Q: The target is a DinB family protein from a Rhodocyclaceae bacterium, and a 68-residue minibinder is being changed against it. All structures and outcomes discussed here are computed predictions; none has been measured in a laboratory.

Target sequence: MNASTGRSEAVDWKSHFETQIDYQIWANQILFESLSGLEPSALTRPEGLFFPSIHHTVDHLHVVLDLWAARLAGRDATADFHTIRQDDWSRLKAEIQQSLRTLGHWLGDRGEEFIDGEISYHRLGCALSRSSVRDVLVHLMGHFVHHRGQISAVATRLGAPAPEMDFLFYVRDLEAAEARMRG

Starting binder sequence: MDYREFFKTLDYEQAQDQEEKLLDWKEIVEILEELAKDNPEAEEIYEAQKEDLQEVMEAFLDFFEGGF

A model of the two together, with the target as the first chain:
Amino acid sequence: MNASTGRSEAVDWKSHFETQIDYQIWANQILFESLSGLEPSALTRPEGLFFPSIHHTVDHLHVVLDLWAARLAGRDATADFHTIRQDDWSRLKAEIQQSLRTLGHWLGDRGEEFIDGEISYHRLGCALSRSSVRDVLVHLMGHFVHHRGQISAVATRLGAPAPEMDFLFYVRDLEAAEARMRG
Amino acid sequence: MDYREFFKTLDYEQAQDQEEKLLDWKEIVEILEELAKDNPEAEEIYEAQKEDLQEVMEAFLDFFEGGF
């Protein structure tokens, strides 16, 4: 019996994405802690990002996450891209983490066949679109990594400590935590 | 015009202006849709405007939802 499953060598995609979502929550927390020494004005002023500040970039991540979570659930979704949706930094941090937890719990409640399927959705003013569920989840996970990298680059230029938020550090943290509980 | 290349040239404030204009245009197309129900001439205008809006909106949303 190999270490993955008792029945096949097939990838357990649902478990994989549940792990990936938990990783995003963990990495976001490390990033947010690394930002805690910056003056509040450094979070909101333009610093060369396209969503021009750190705060805008995190708000964008949350908006896009909620949009895709709605589409995955088969719900109508629109986004207002021309304003900041949550302008309170403490609430924004808590809300994005809660949206990720909600997505993870929701995904855990889906049957395995869901992860192998497609979703259909209308974007504002567009023809019907279809996407693989797995492609959407990969997109969301990569989108967080992409923007966390942009934020960290700006924040370290401003004097914040570099966050240790790579995926293998997360795996090592889990293994260490599990060893402590056994010991 | 290649709308995808155009949107890549915009800063955030310019992109906000474009989004607002696209939302206004969408509202006009919705009015045209209602007029088209009883008017063949309005239907032709509606279909042309809908097709143009879809092209531009797809380029904008691909750009904005994808981030940078």

The first step is E58L/L61I/F64Y, all on the binder's helix 3. In the starting design, E58 rests on the target's C126, L61 on R123 and L124, and F64 on F51 and F81. What's the predicted binding verdict on E58L/L61I/F64Y?

A: Unfavorable: weaker predicted binding, so the starting design remains the working design. The model doesn't settle on a reliable placement for the changed binder, so there are no new contacts to compare. The three mutations came together, and nothing here says which one matters.

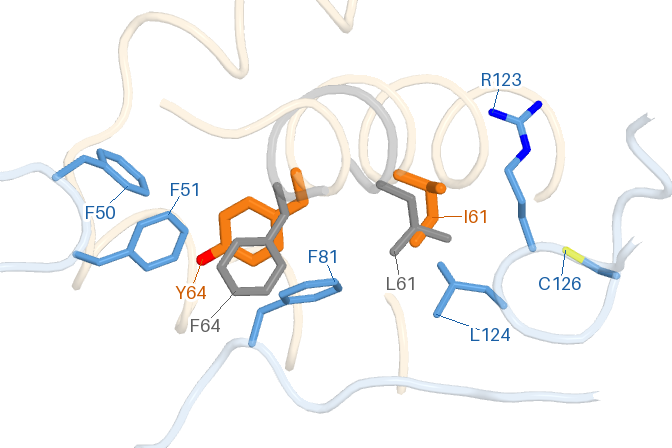
Close-up of F64Y and L61I near the target's F50, F51, F81, R123, L124 and C126, with the old side chains gray, the new ones orange and the target's residues blue. Only one of the repeated predictions is pictured each time, with dashes for its possible hydrogen bonds; a bond that most other predictions lack is treated as absent in the text.

Q: Next is a single mutation, K26Y, on helix 2. The binder's K26 lies against L124 and G125 of the target. Is the K26Y variant predicted to bind the target less or more avidly than the working design?

A: More avidly, by prediction, and Y26 is carried forward. The tyrosine covers the same two residues, L124 and G125. A likely reason is that an aromatic ring suits this uncharged patch better than a lysine's charged chain. Elsewhere, the binder's E19 gains a hydrogen bond to H82, and its F68 now also reaches F51.

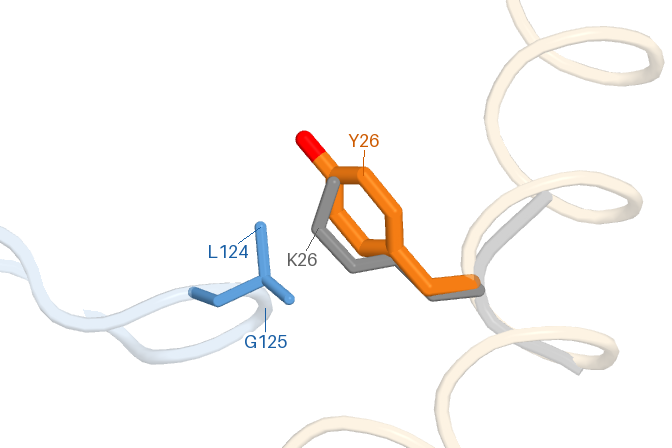
Close-up of K26Y beside the target's L124 and G125.

Q: With Y26 in place, the step is E19Y/E58N. The binder's E19 touches F81 and H82 and hydrogen-bonds to H82 and to the backbone of both, but sits near the like-charged D80. E58 touches C126 and hydrogen-bonds to the backbone of A127. Would E19Y/E58N be a step backward for this binder?

A: No, more like standing still: predicted binding is about the same, and the working design is unchanged. Y19 keeps its contact with F81 and H82 but gives up the hydrogen bonds, while N58 swaps its old contacts for a hydrogen bond to R123. Perhaps losing the hydrogen bonds offsets the relief of moving a negative charge away from D80.

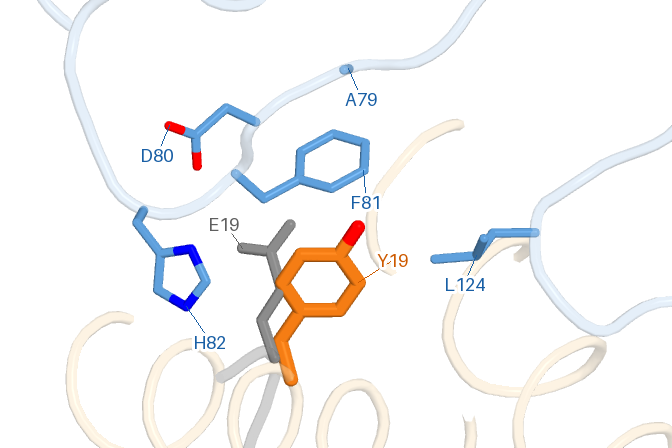
Close-up of E19Y near the target's A79, D80, F81, H82 and L124.

Q: The next step is Q54N/L61E/G66K, again on helix 3. In the working design, Q54 lies on C126 and A127, L61 on F81 and R123, and G66 only grazes H139. What's the predicted verdict?

A: Unfavorable: the prediction is weaker binding, and the working design stays. N54 keeps A127 but loses C126. E61 forms salt bridges with R71 and R123 but no longer covers F81. K66 hydrogen-bonds to H147 through its own backbone. One plausible cost is the greasy leucine lost beside F81, though the three mutations can't be separated.

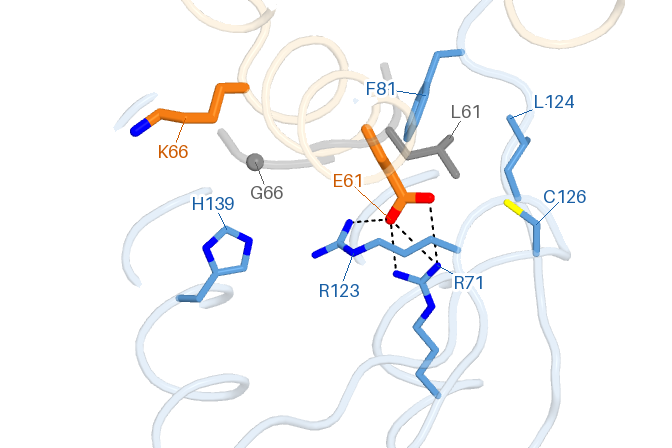
Close-up of L61E and G66K near the target's R71, F81, R123, L124, C126 and H139.

Q: Now L10I/F63L/E65H. L10, in a loop, makes only slight contact with F50, and F63 lies against F50. E65 touches L67 and F81 and forms salt bridges with R71 and R123. Does this variant come out as binding less or more avidly than the working design?

A: Much less avidly, according to the predictions, so it is not carried forward. The modelled pose is too uncertain to read contacts from. Histidine can't offer the arginines the negative charge that glutamate does, which may contribute, but L10I and F63L changed at the same time.

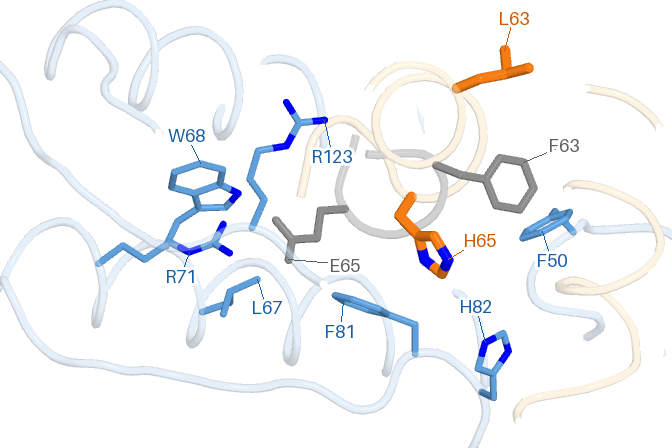
Close-up of E65H and F63L near the target's F50, L67, W68, R71, F81, H82 and R123.

Q: The following step is E19R/E65Q/F68Y. E19 and E65 have the contacts already described. F68, in the loop at the binder's end, sits on F50 and F51, and its backbone hydrogen-bonds to H146. Would this be a step backward?

A: Yes, predicted binding worsens by a large margin, and the working design is kept. R19 gains a salt bridge with D80, yet Q65 loses both arginine salt bridges and merely brushes H60, and Y68 has no lasting contact. Losing the negative charge at 65 is a reasonable suspect, but the mutations aren't isolated.

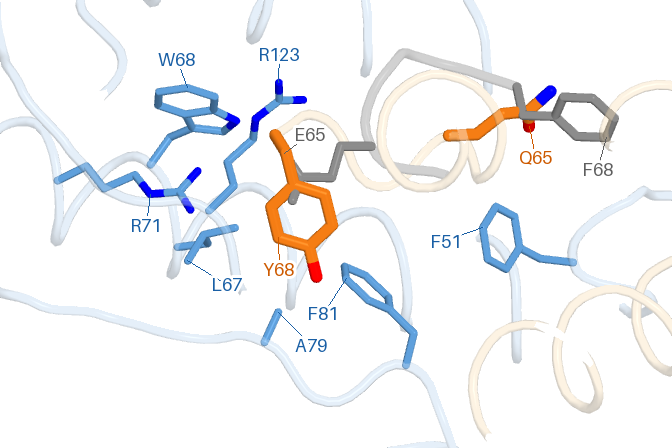
Close-up of F68Y and E65Q, with the old binder laid onto the new pose, near the target's F51, L67, W68, R71, A79, F81 and R123.

Q: E58D comes alone. In the working design, E58 touches C126 and hydrogen-bonds to the backbone of A127. What's the predicted binding verdict on E58D?

A: Indifferent: no real change is predicted, and E58 stays. D58 gives up both contacts and forms a salt bridge with R123. The shorter acid keeps the negative charge, and the trade seems to come out even.

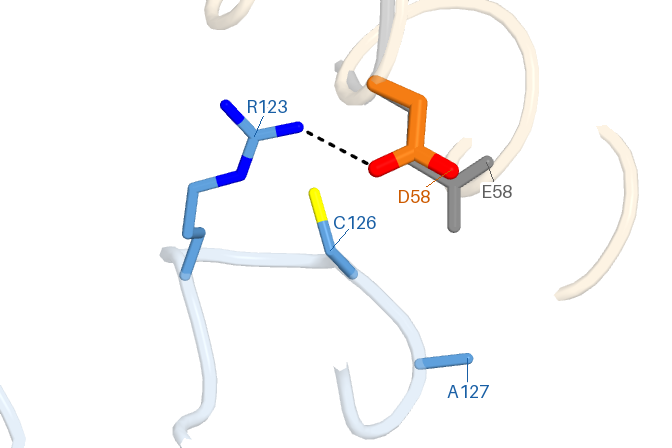
Close-up of E58D near the target's R123, C126 and A127.

Q: E19Y returns, this time with L53F. E19 still has its hydrogen bonds around F81 and H82 and its nearness to D80, while L53, on helix 3, just reaches G125. Is E19Y/L53F expected to bind less or more avidly than the working design?

A: More avidly, by prediction, and both mutations are carried forward. Y19 lies on F81 and hydrogen-bonds to the backbone of A79. F53 settles against G125, and neighboring Q54 gains a hydrogen bond to that residue's backbone. The larger ring at 53 may fill space the leucine left open, but L53F was not tried alone, so the credit stays shared.

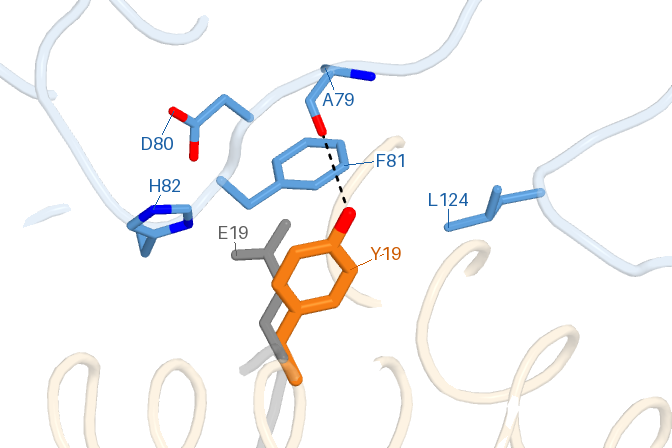
Close-up of E19Y near the target's A79, D80, F81, H82 and L124.

Q: The working design now has Y19, Y26 and F53. The next mutation is T9S on helix 1, where T9 has no steady contact with the target. Would T9S be a step backward?

A: No, the prediction is for things to stay as they were, and T9 remains. S9 doesn't touch the target either. Both side chains are small and polar, so little change is unsurprising.

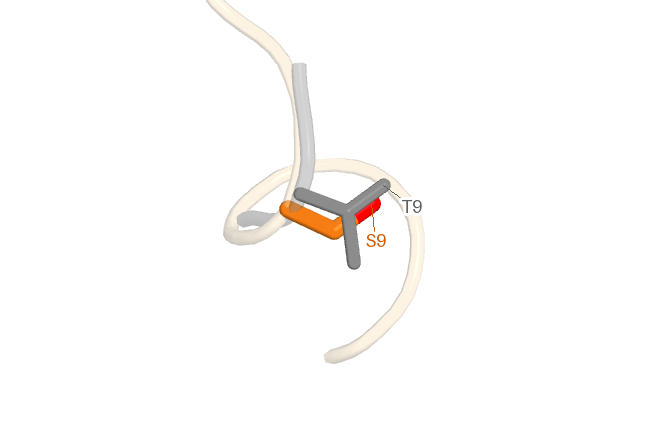
Close-up of T9S, with no target residue close enough to be drawn.

Q: Next is G66D, near the end of helix 3. G66 has only slight contact with H60, H139 and H143. What's the predicted verdict on G66D?

A: Indifferent: predicted binding is about equal, so G66 stays. The backbone of D66 hydrogen-bonds to H139, and E65 gains contact with F81. Against that, F63 leaves F50, F64 leaves F51, and E65 loses its salt bridge with R123. These gains and losses may roughly cancel.

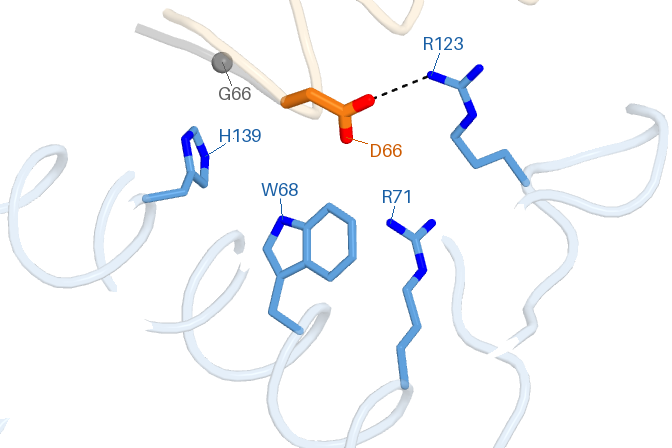
Close-up of G66D near the target's W68, R71, R123 and H139.

Q: Then D11N, in a loop where D11 only skims F50. Is the D11N variant predicted to bind less or more avidly than the working design?

A: Equally avidly, as far as the predictions show, and D11 is kept. N11 skims F50 in the same way, although F68 loses a backbone hydrogen bond to Q150. The side chain sits at the fringe of the interface, so its charge probably matters little.

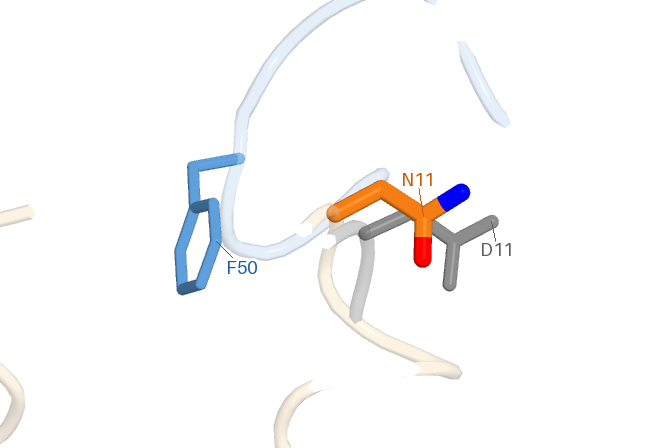
Close-up of D11N near the target's F50.

Q: The next step is M57F/E58A/F64Y on helix 3. M57 and E58 both rest on C126, and F64 covers F50, F51 and F81. Would it be a step backward?

A: Yes, by a wide margin in the predictions, and the working design stands. F57 keeps C126 and adds L124, A58 has only slight contact with R123 and C126, and Y64 holds on to F81 but leaves F50 and F51. That lost aromatic contact could hurt, but the three mutations can't be told apart.

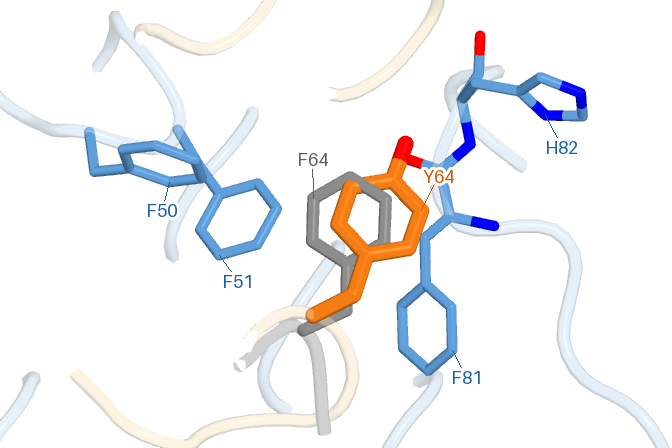
Close-up of F64Y near the target's F50, F51, F81 and H82.

Q: Now L10Q/E20D/E58D. L10 lightly touches F50, E20 on helix 2 lightly touches H82, and E58 rests on C126. What's the predicted binding verdict?

A: Indifferent: no real change is predicted, and none of the three is kept. Q10 still only grazes F50. D20 now lies against H82 and hydrogen-bonds to it. D58 stays on C126 and adds a salt bridge and a backbone hydrogen bond to R123. The contacts look richer, yet they don't explain why the prediction fails to improve.

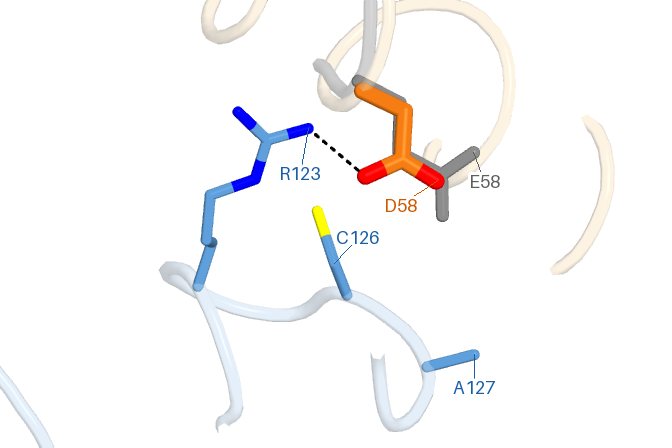
Close-up of E58D near the target's R123, C126 and A127.

Q: G66D comes back with D38T and F63L. D38, on helix 2, doesn't touch the target, F63 lies against F50, and G66 skims H60, H139 and H143. Is this variant predicted to bind less or more avidly than the working design?

A: More avidly, by prediction, and all three are carried forward. T38 still makes no contact, and L63 lets go of F50. D66 lies against W68 and H139 and hydrogen-bonds to both, which may help, since aspartate brings polar groups that glycine lacks. But G66D alone made no predicted difference, so the gain belongs to the combination.

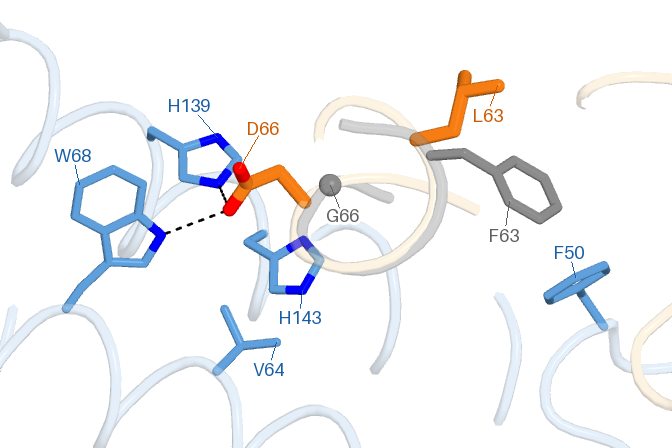
Close-up of G66D and F63L near the target's F50, V64, W68, H139 and H143.

Q: On that new working design, the step is Q14E/D62E/F64Y. Q14 has no steady contact, D62 forms a salt bridge with R123, and F64 now reaches only F50. Would it be a step backward?

A: No, a step forward in the predictions, and it becomes the working design. E14 remains out of contact, E62 lies along R123 without the salt bridge, and Y64 covers F50, F51 and F81. E65 and D66 both form salt bridges with R123, while D66 loses its hydrogen bond to H139. The wider aromatic contact at 64 may help, but no single mutation is isolated.

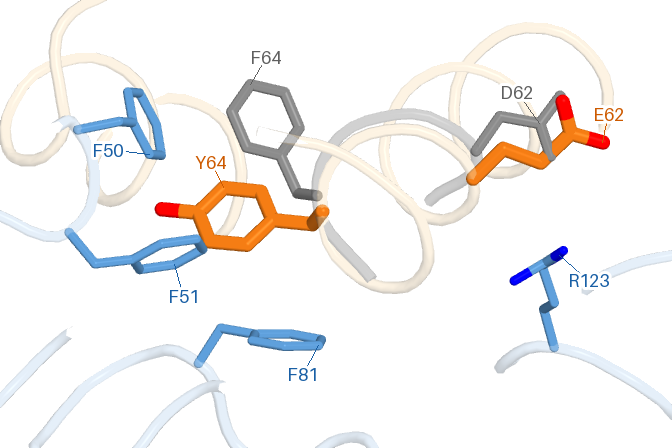
Close-up of F64Y and D62E near the target's F50, F51, F81 and R123.

Q: Which design ends up as the overall best?

A: This one, with Q14E/E19Y/K26Y/D38T/L53F/D62E/F63L/F64Y/G66D relative to the start. Its predicted binding is far better than the starting design's.

Final binder sequence: MDYREFFKTLDYEEAQDQYEKLLDWYEIVEILEELAKTNPEAEEIYEAQKEDFQEVMEAFLELYEDGF

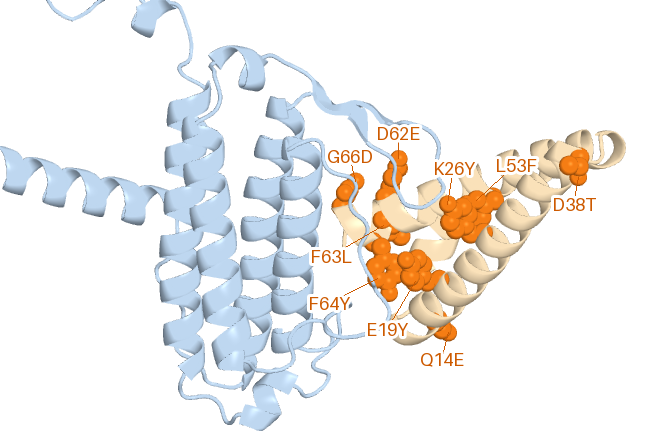
The whole final complex, with the target pale blue, the binder pale orange and the side chains that differ from the start shown as orange spheres.

Q: What does this target want from a binder?

A: The predictions favor aromatic and greasy side chains over the target's nonpolar surface, with acids facing its arginines. Y26 on L124 and G125 is the clearest lesson, because K26Y was tried alone. F53 beside G125 and Y19 on F81 improved the prediction together. Y12 lies on F50, F51, P52 and H56, and Q16 hydrogen-bonds to the backbone of F81 and H82; neither was varied, so keeping them is the cautious choice.

At 65, keep glutamate, which pairs with R71 and R123: both sets that replaced it, with histidine or glutamine, fared far worse, though other mutations were present. Leucine at 61 and phenylalanine at 68 also look worth keeping, with the same doubt. Position 58 accepts either acid, and an added salt bridge to R123 there brought no predicted gain.

Some positions depend on their surroundings. F64Y appeared in two losing sets and one winning set, F63L in one of each, and G66D helped only in company. What to avoid, then, is giving up the acid at 65, trading greasy contact for charge at 61, or judging a mutation by its count of new contacts alone.